The target was a tetratricopeptide repeat-containing protein from Tessaracoccus bendigoensis, or possibly one domain of it.

Target sequence: MPVYERIGDTRSRAVTMGKIADILARQGQVVEALSLWLEALPVFESIQEPFSIGFAAIRIAQLQHFADEDSAARISLDKAESAFSSVDNADGVAACQKLRRAWFEER

Starting nanobody (VHH): QVQLQESGGGLVQAGGSLRLSCAASGRTSSIQAMGWFRQAPGKEREFVAAIKLSGGRTKYVDSVKGRFTISRDNSKNTVYLEMNSLKPEDTAVYYCGALDDPYLVRSYAEDYSYWGQGTQVTVSS

The predicted pose of the binder on its target:
């Protein structure tokens, strides 16, 4: 009998990757943290969870901007804002807009 | 815990130069970026310049671009602010800050976890 990974197990693994990524990022391991978030995001997309997509995408954008990858950061920030908008998460949209102003629309 | 100590402030004539230093000690391995902010009497603390400790990418407020240079010496856990062509408007207490979270914004004072006590820069006309 084949062994199947349950969707709850796959989701839980992606959540854990995000938590580990945040720890690694705050320890200065930005490349490793970004790699984990980039693995987690497709899982959240595959199960169509807009809040989790938005959160993961905003984390990815933050790490990409920190790594001076602003073209990628802009794309990821747009994805985050779109995901938060799709569920009327005003706080998530506001967070994305604040970062966009800080990074790309400097005074 | 991180401790920051600024030095190099003083009185200088307009057009002159100063070099500020900020030495970091303590748990410095957690520091992701360091920055300079300034506060004139009656004003809010203003972003001046920041540098990422990995890669050395810099950021400046527009009013100091071309006149100020931020740099670092990671072997001494020290950042510098070379201030040239100083103007009376540059008069302020200059604060060094350290940011230990790469998710946060280097130009936002509220995102910095550690601060020095400040060094006075006075530019006479």
């Amino acid at each position: 009998m084949p062994v199947y990974e349950r969707i709850g197990d796959t989701r839980s693994r992606a959540v854990t990757m995000g938590k580990i990524a945040d720890i690694l990022a705050r320890q200065g391991q930005v490349v490793e943290a970004l790699s984990l978030w980039l693995e987690a995001l497709p899982v959240f997309e595959s199960i169509q969870e807009p809040f989790s997509i938005g959160f993961a995408a905003i984390r990815i954008a933050q790490l990409q901007h920190f790594a001076d990858e602003d073209s990628a950061a802009r794309i990821s920030l747009d994805k985050a804002e779109s995901a938060f908008s799709s569920v009327d998460n005003a706080d998530g949209v506001a967070a994305c807009q604040k970062l966009r102003r800080a990074w790309f629309e400097e005074r | 815990q991180v401790q920051l100590q600024e030095s190099g402030g003083g009185l200088v004539q307009a057009g002159g130069s100063l070099r500020l230093s900020c030495a970091a000690s303590g748990r410095t391995s957690s520091i992701q970026a360091m920055g300079w902010f300034r506060q004139a009497p009656g004003k809010e603390r203003e972003f001046v310049a920041a540098i990422k400790l990995s890669g050395g990418r810099t950021k400046y407020v527009d009013s100091v671009k071309g006149r100020f240079t931020i740099s670092r010496d990671n072997s001494k856990n020290t950042v510098y602010l070379e201030m040239n062509s100083l103007k009376p408007e540059d008069t302020a207490v200059y604060y060094c800050g350290a940011l230990d979270d790469p998710y946060l914004v280097r130009s936002y004072a509220e995102d910095y976890s550690y601060w020095g006590q400040g060094t006075q820069v006075t530019v006479s006309s």

Numbering is sequential along each chain. The site was mostly helical, spanning target residues A21 to V30, W37, R59 to D68 and L99 to R107. No binder was made or assayed, and all structures and outcomes were computed.

## Round 1

The predicted outcome of V to T at position 105, in CDR3, was a loss of target engagement. Valine had packed against target A102. Threonine is similarly shaped but polar, and the variant could not be placed reliably on the target.

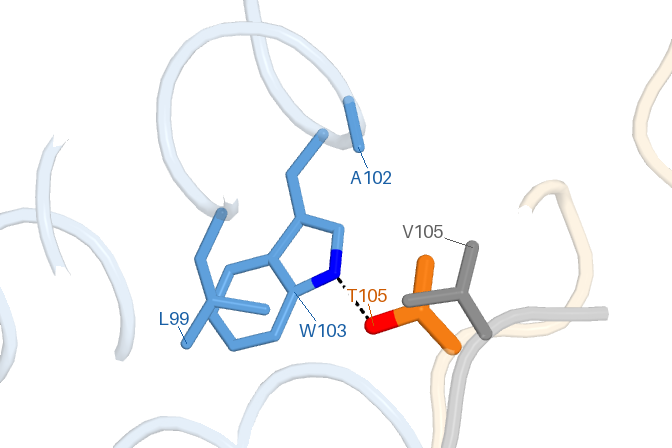
V to T at 105 near target L99, A102 and W103, with the old side chain gray, the new orange and target residues blue. Throughout, dashed lines are the polar contacts of just the one model drawn; the text goes by what most predictions agree on, which may be fewer bonds.

## Round 2

With D to Y at position 100, D to T at 101 and Y to R at 103, predicted binding deteriorated sharply. Binder D100 had grazed target R26, D101 had formed a salt bridge with it, and Y103 had hydrogen-bonded to target D22 and W37 amid extensive packing. No dependable complex emerged, and no swap could be singled out.

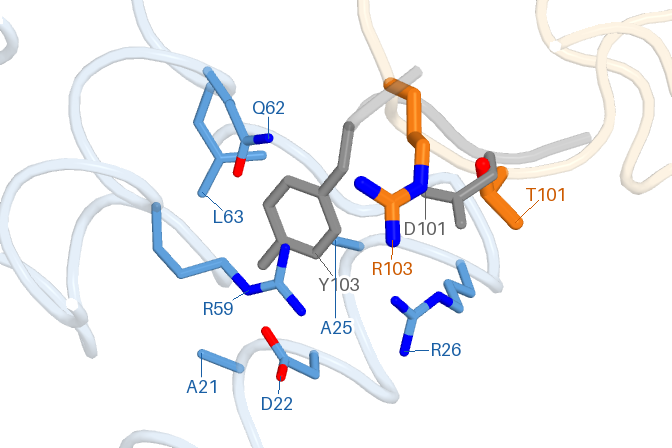
Y to R at 103 and D to T at 101, overlaid on the earlier pose near target D22, R26 and R59.

## Round 3

Given D to N at position 101, the variant was expected to surpass the current lead in binding. Neutral asparagine still lay against target R26 but gave up the salt bridge, so the contacts did not explain the gain. The swap was carried forward.

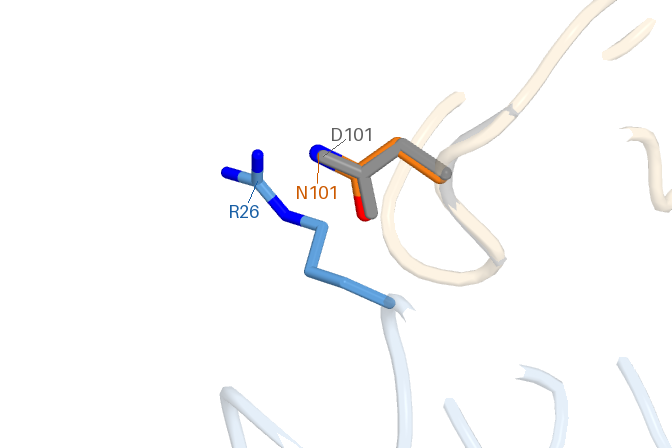
D to N at 101 beside target R26.

## Round 4

Q to Y at position 32, in CDR1, brought a large predicted loss of engagement. Glutamine had hydrogen-bonded to the backbone of target A25 and R26 and touched F66. The variant's placement was uncertain, perhaps because a rigid ring fitted this space poorly.

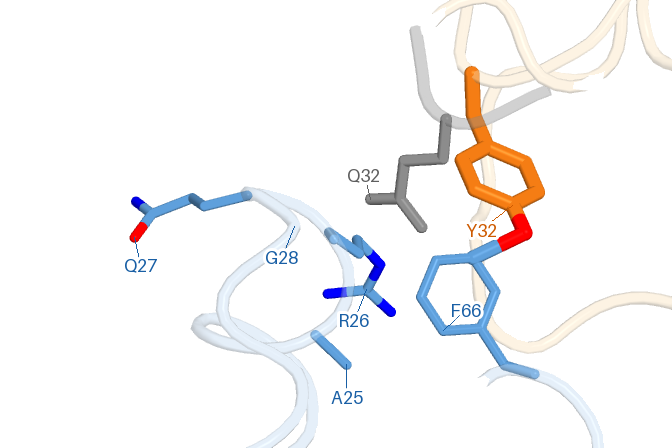
Q to Y at 32 near target A25, R26 and F66.

## Round 5

For P to V at position 102, modelled binding weakened. Valine covered the same hydrophobic patch as proline, target A25, V30 and F66, but binder Q32 lost its hydrogen bond to A25. Removing proline's constraint may have shifted the neighbouring loops.

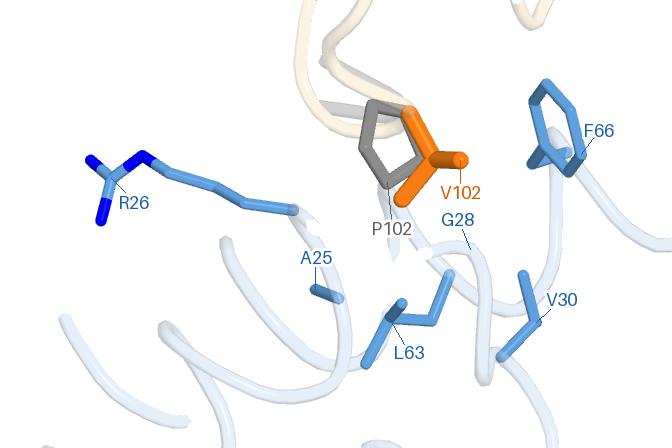
P to V at 102 near target A25, V30 and F66.

## Round 6

Given L to W at position 53, V to T at 105 and A to P at 109, predicted binding fell far short of the current lead. Of the replaced residues, only V105 had made steady contact, with target A102. No credible pose remained to show which swap mattered.

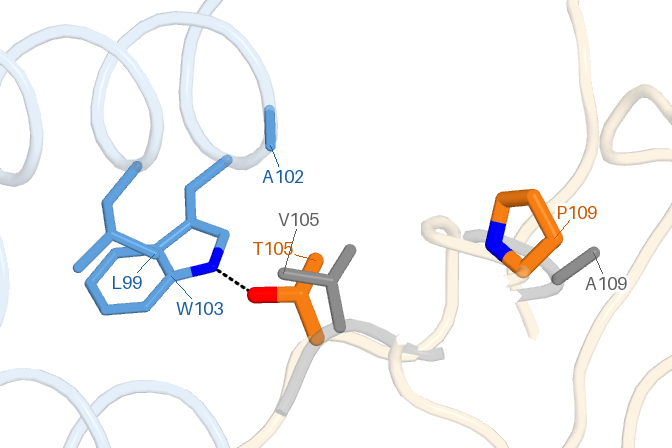
V to T at 105 and A to P at 109, with target L99, A102 and W103.

## Round 7

The computed outcome of A to P at position 109 alone was a large loss, with no reliable pose. Alanine had made no lasting target contact, so proline, which restricts the backbone, may have distorted CDR3.

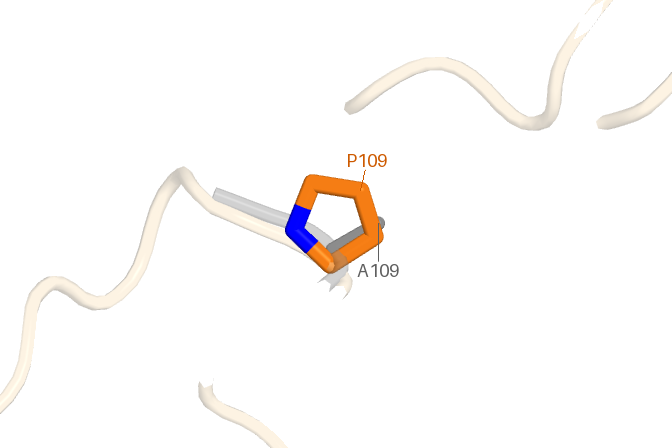
A to P at 109, with no target residue close enough to draw.

## Round 8

For V to T at position 105, now alongside binder N101, predicted binding deteriorated markedly. Valine had again rested on target A102, and the threonine variant again lacked a convincing placement.

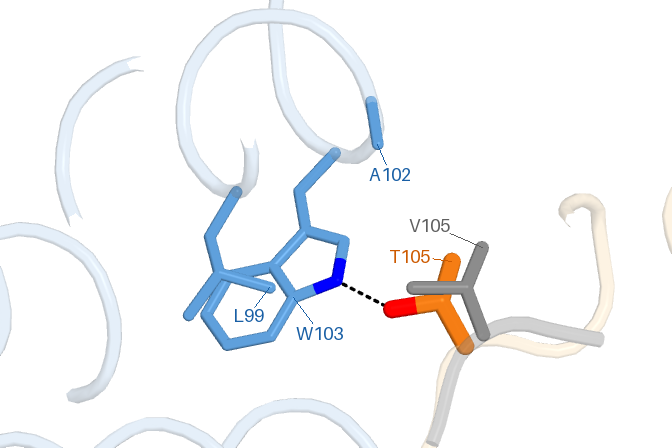
V to T at 105 near target L99, A102 and W103.

## Round 9

Given S to R at position 54, P to V at 102 and R to V at 106, the variant was expected to bind better than the current lead. In CDR2, serine had only brushed target F66, whereas arginine reached target G28 and hydrogen-bonded to its backbone. Binder V102 kept proline's contacts, and position 106 lost a marginal contact with target H65.

Elsewhere, binder K52 bonded to the target H65 backbone, binder D62 paired with target R107, and binder Y108 met target E106, while binder Q32 lost its bond to target A25. Since the swap at 102 had fared worse alone, the gain presumably needed one or both of the others. All three were kept.

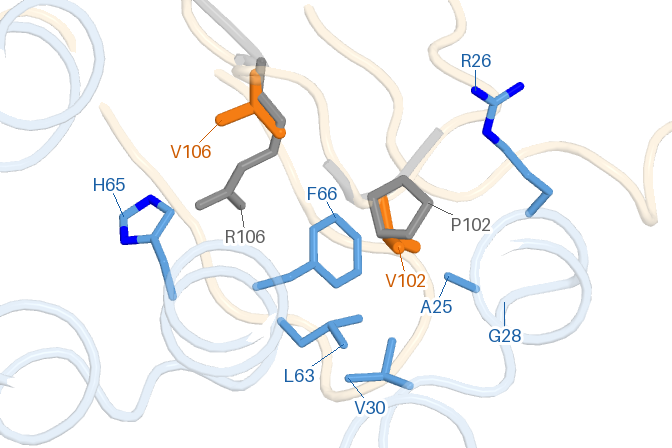
P to V at 102 and R to V at 106 near target V30, H65 and F66.

## Round 10

On this new lead, V to T at position 105 reduced predicted engagement. Threonine traded packing on target A102 for a hydrogen bond to target W103. Binder D62 lost target R107, and binder Y108 lost its hydrogen bond to target E106, which may have outweighed the new bond.

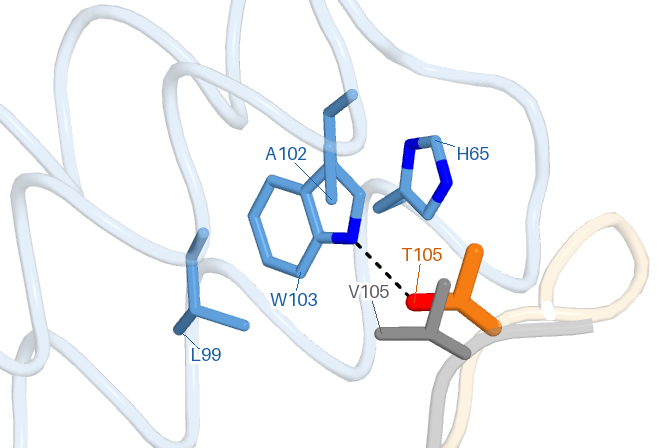
V to T at 105 near target H65, A102 and W103.

## Round 11

With V to T at position 102 and Y to F at 108, modelled binding worsened greatly. Threonine bonded to the target A25 backbone but brought a hydroxyl to a hydrophobic patch. Phenylalanine stayed on target K98 and A102 but lost E106. Binder E110 gained a salt bridge to target K98, while binder D62 lost its bridge to target R107 and binder V105 left target A102. Neither swap was isolated.

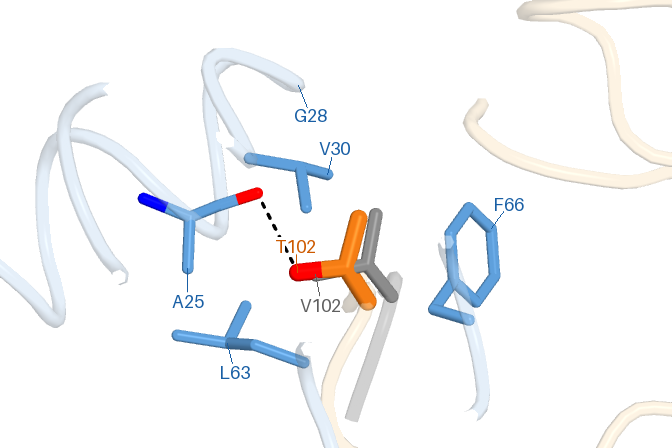
V to T at 102 near target A25, V30 and F66.

## Round 12

Given D to R at position 100, V to P at 102 and Y to F at 103, predicted binding fell short of the current lead. Arginine lost aspartate's faint contact with target R26, and proline missed target V30. Phenylalanine retained tyrosine's packing but, lacking the hydroxyl, could not bond to target D22 and W37, a plausible contributor.

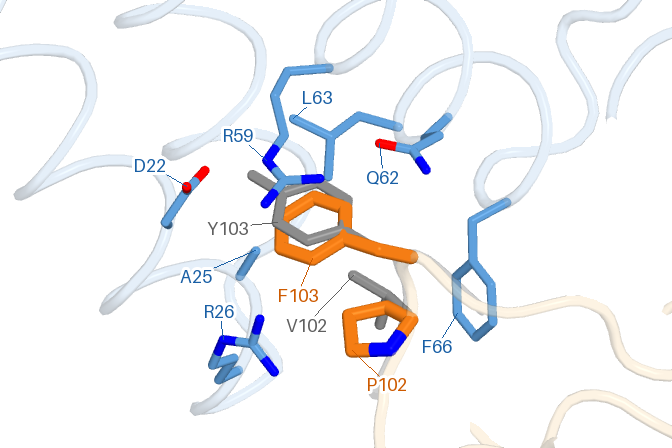
Y to F at 103 and V to P at 102 near target D22, Q62 and F66.

## Round 13

The predicted outcome of K to N at position 52, R to W at 57 and Y to R at 103 was a large loss, without a trustworthy pose. The swaps removed both positive binder residues beside target D68 and the ring lodged among target A25, R59 and L63. Any of these could have mattered.

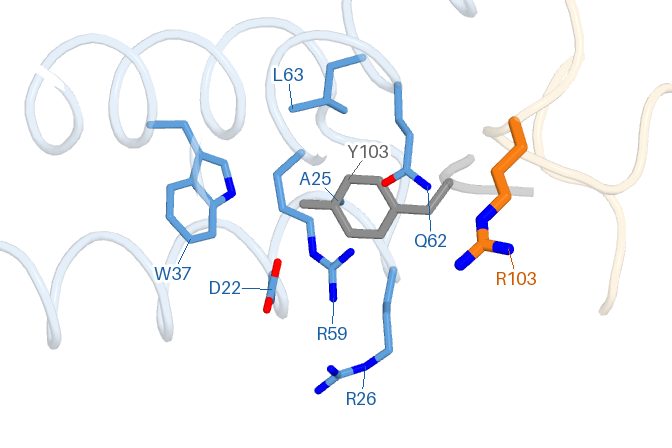
Y to R at 103 near target D22, W37 and R59.

## Round 14

For Y to W at position 108, computed binding deteriorated severely. Tryptophan kept target K98 and A102 but lost E106. Binder K59 gained a bond to the target A102 backbone, while binder V105 lost its packing there, suggesting that the larger ring displaced its neighbour.

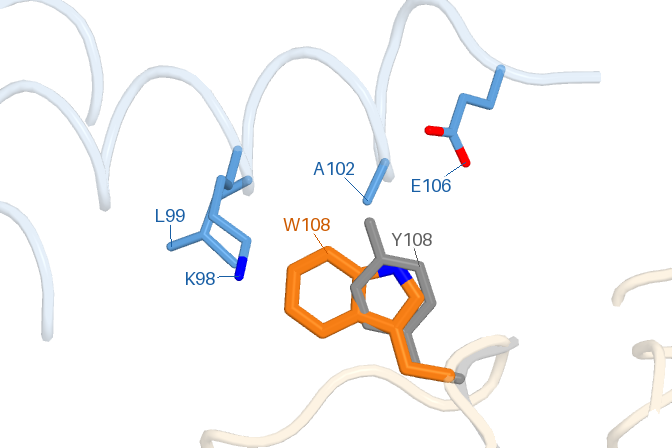
Y to W at 108 near target K98, A102 and E106.

## Round 15

Given K to H at position 52, R to T at 54 and V to M at 102, expected binding was far below the current lead's. The shorter CDR2 residues may have missed target D68 and the backbone of G28, H65 and F66, while methionine may have crowded the hydrophobic patch. No reliable pose was available to confirm either idea.

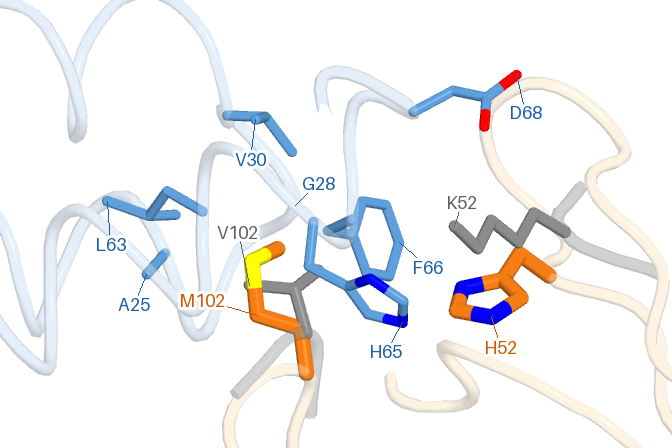
V to M at 102 and K to H at 52 near target V30, F66 and D68.

## Round 16

K to L at position 52, N to T at 101 and V to F at 102 together brought a large predicted loss and an uncertain pose. Leucine could not replace lysine's salt bridge to target D68, threonine altered the contact point for target R26, and phenylalanine added bulk where valine had met target V30. Their effects were inseparable.

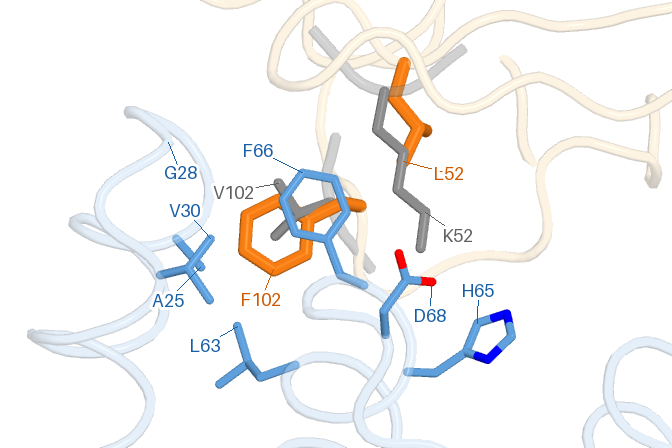
V to F at 102 and K to L at 52 near target V30, F66 and D68.

## Round 17

With V to T at position 105 and Y to V at 108, predicted binding improved. Threonine left target A102 to pack against and hydrogen-bond with target W103. Valine gave up tyrosine's contacts with target K98 and E106, only skimming A102. Binder R54 gained a bond to the target Q27 backbone, and binder K52 lost its bond to target H65.

Threonine alone had fared worse on the same lead, so a smaller residue at 108 may have let it settle, although that swap was never tried alone. Both were carried forward.

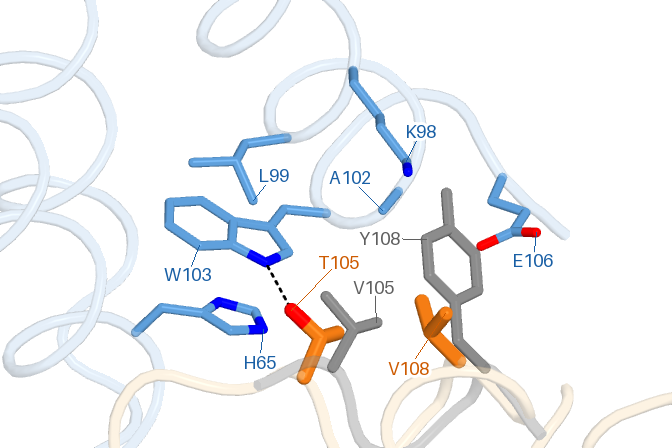
V to T at 105 and Y to V at 108 near target K98, A102 and W103.

## Round 18

Given Q to N at position 32 and T to M at 105, predicted binding fell well short of the current lead. Asparagine packed on target F66, which glutamine had by then only grazed. Methionine contacted target A102 instead of W103, forfeiting the hydrogen bond, and binder R54 lost its bond to target Q27. Either swap could have been responsible.

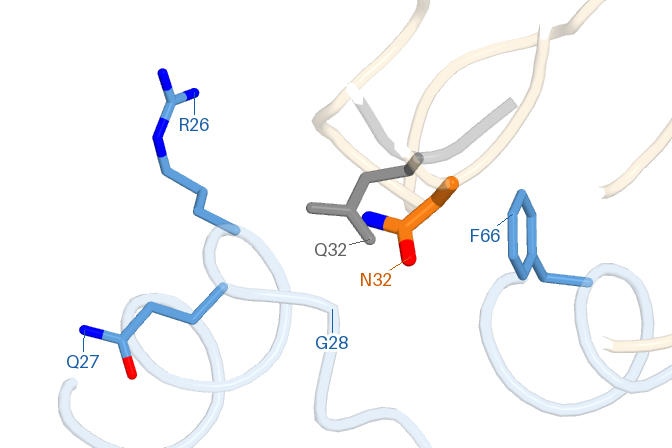
Q to N at 32 near target R26, Q27 and F66.

## The final design

The round 17 variant was best overall, with a confidently modelled interface and far better predicted binding than the start. Its new residues were R54, N101, V102, T105, V106 and V108.

Final sequence: QVQLQESGGGLVQAGGSLRLSCAASGRTSSIQAMGWFRQAPGKEREFVAAIKLRGGRTKYVDSVKGRFTISRDNSKNTVYLEMNSLKPEDTAVYYCGALDNVYLTVSVAEDYSYWGQGTQVTVSS

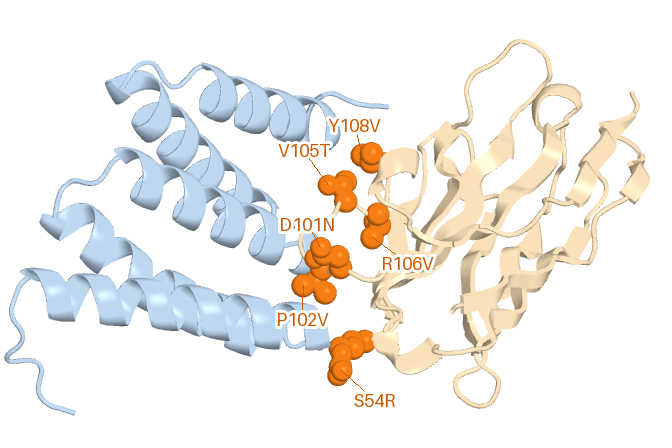
The final complex, with the target pale blue, the binder pale orange and side chains changed from the start as orange spheres.

The predictions favored a CDR3 centred on tyrosine at 103, packed between target helices and hydrogen-bonded to target D22 and W37. They favored a compact hydrophobic residue at 102 against target A25, V30 and F66, with binder V106 also on F66, and asparagine over aspartate at 101. Threonine at 105 suited target W103, but helped only together with valine at 108. In CDR2, they favored long, positive side chains: K52 and R57 for target D68, and R54 for the backbone of target Q27 and G28.

Tyrosine at 32, tryptophan at 108 and proline at 109 were each strongly disfavored alone. Replacing binder K52 or Y103, or enlarging position 102, also appeared best avoided, though that evidence came only from combined swaps.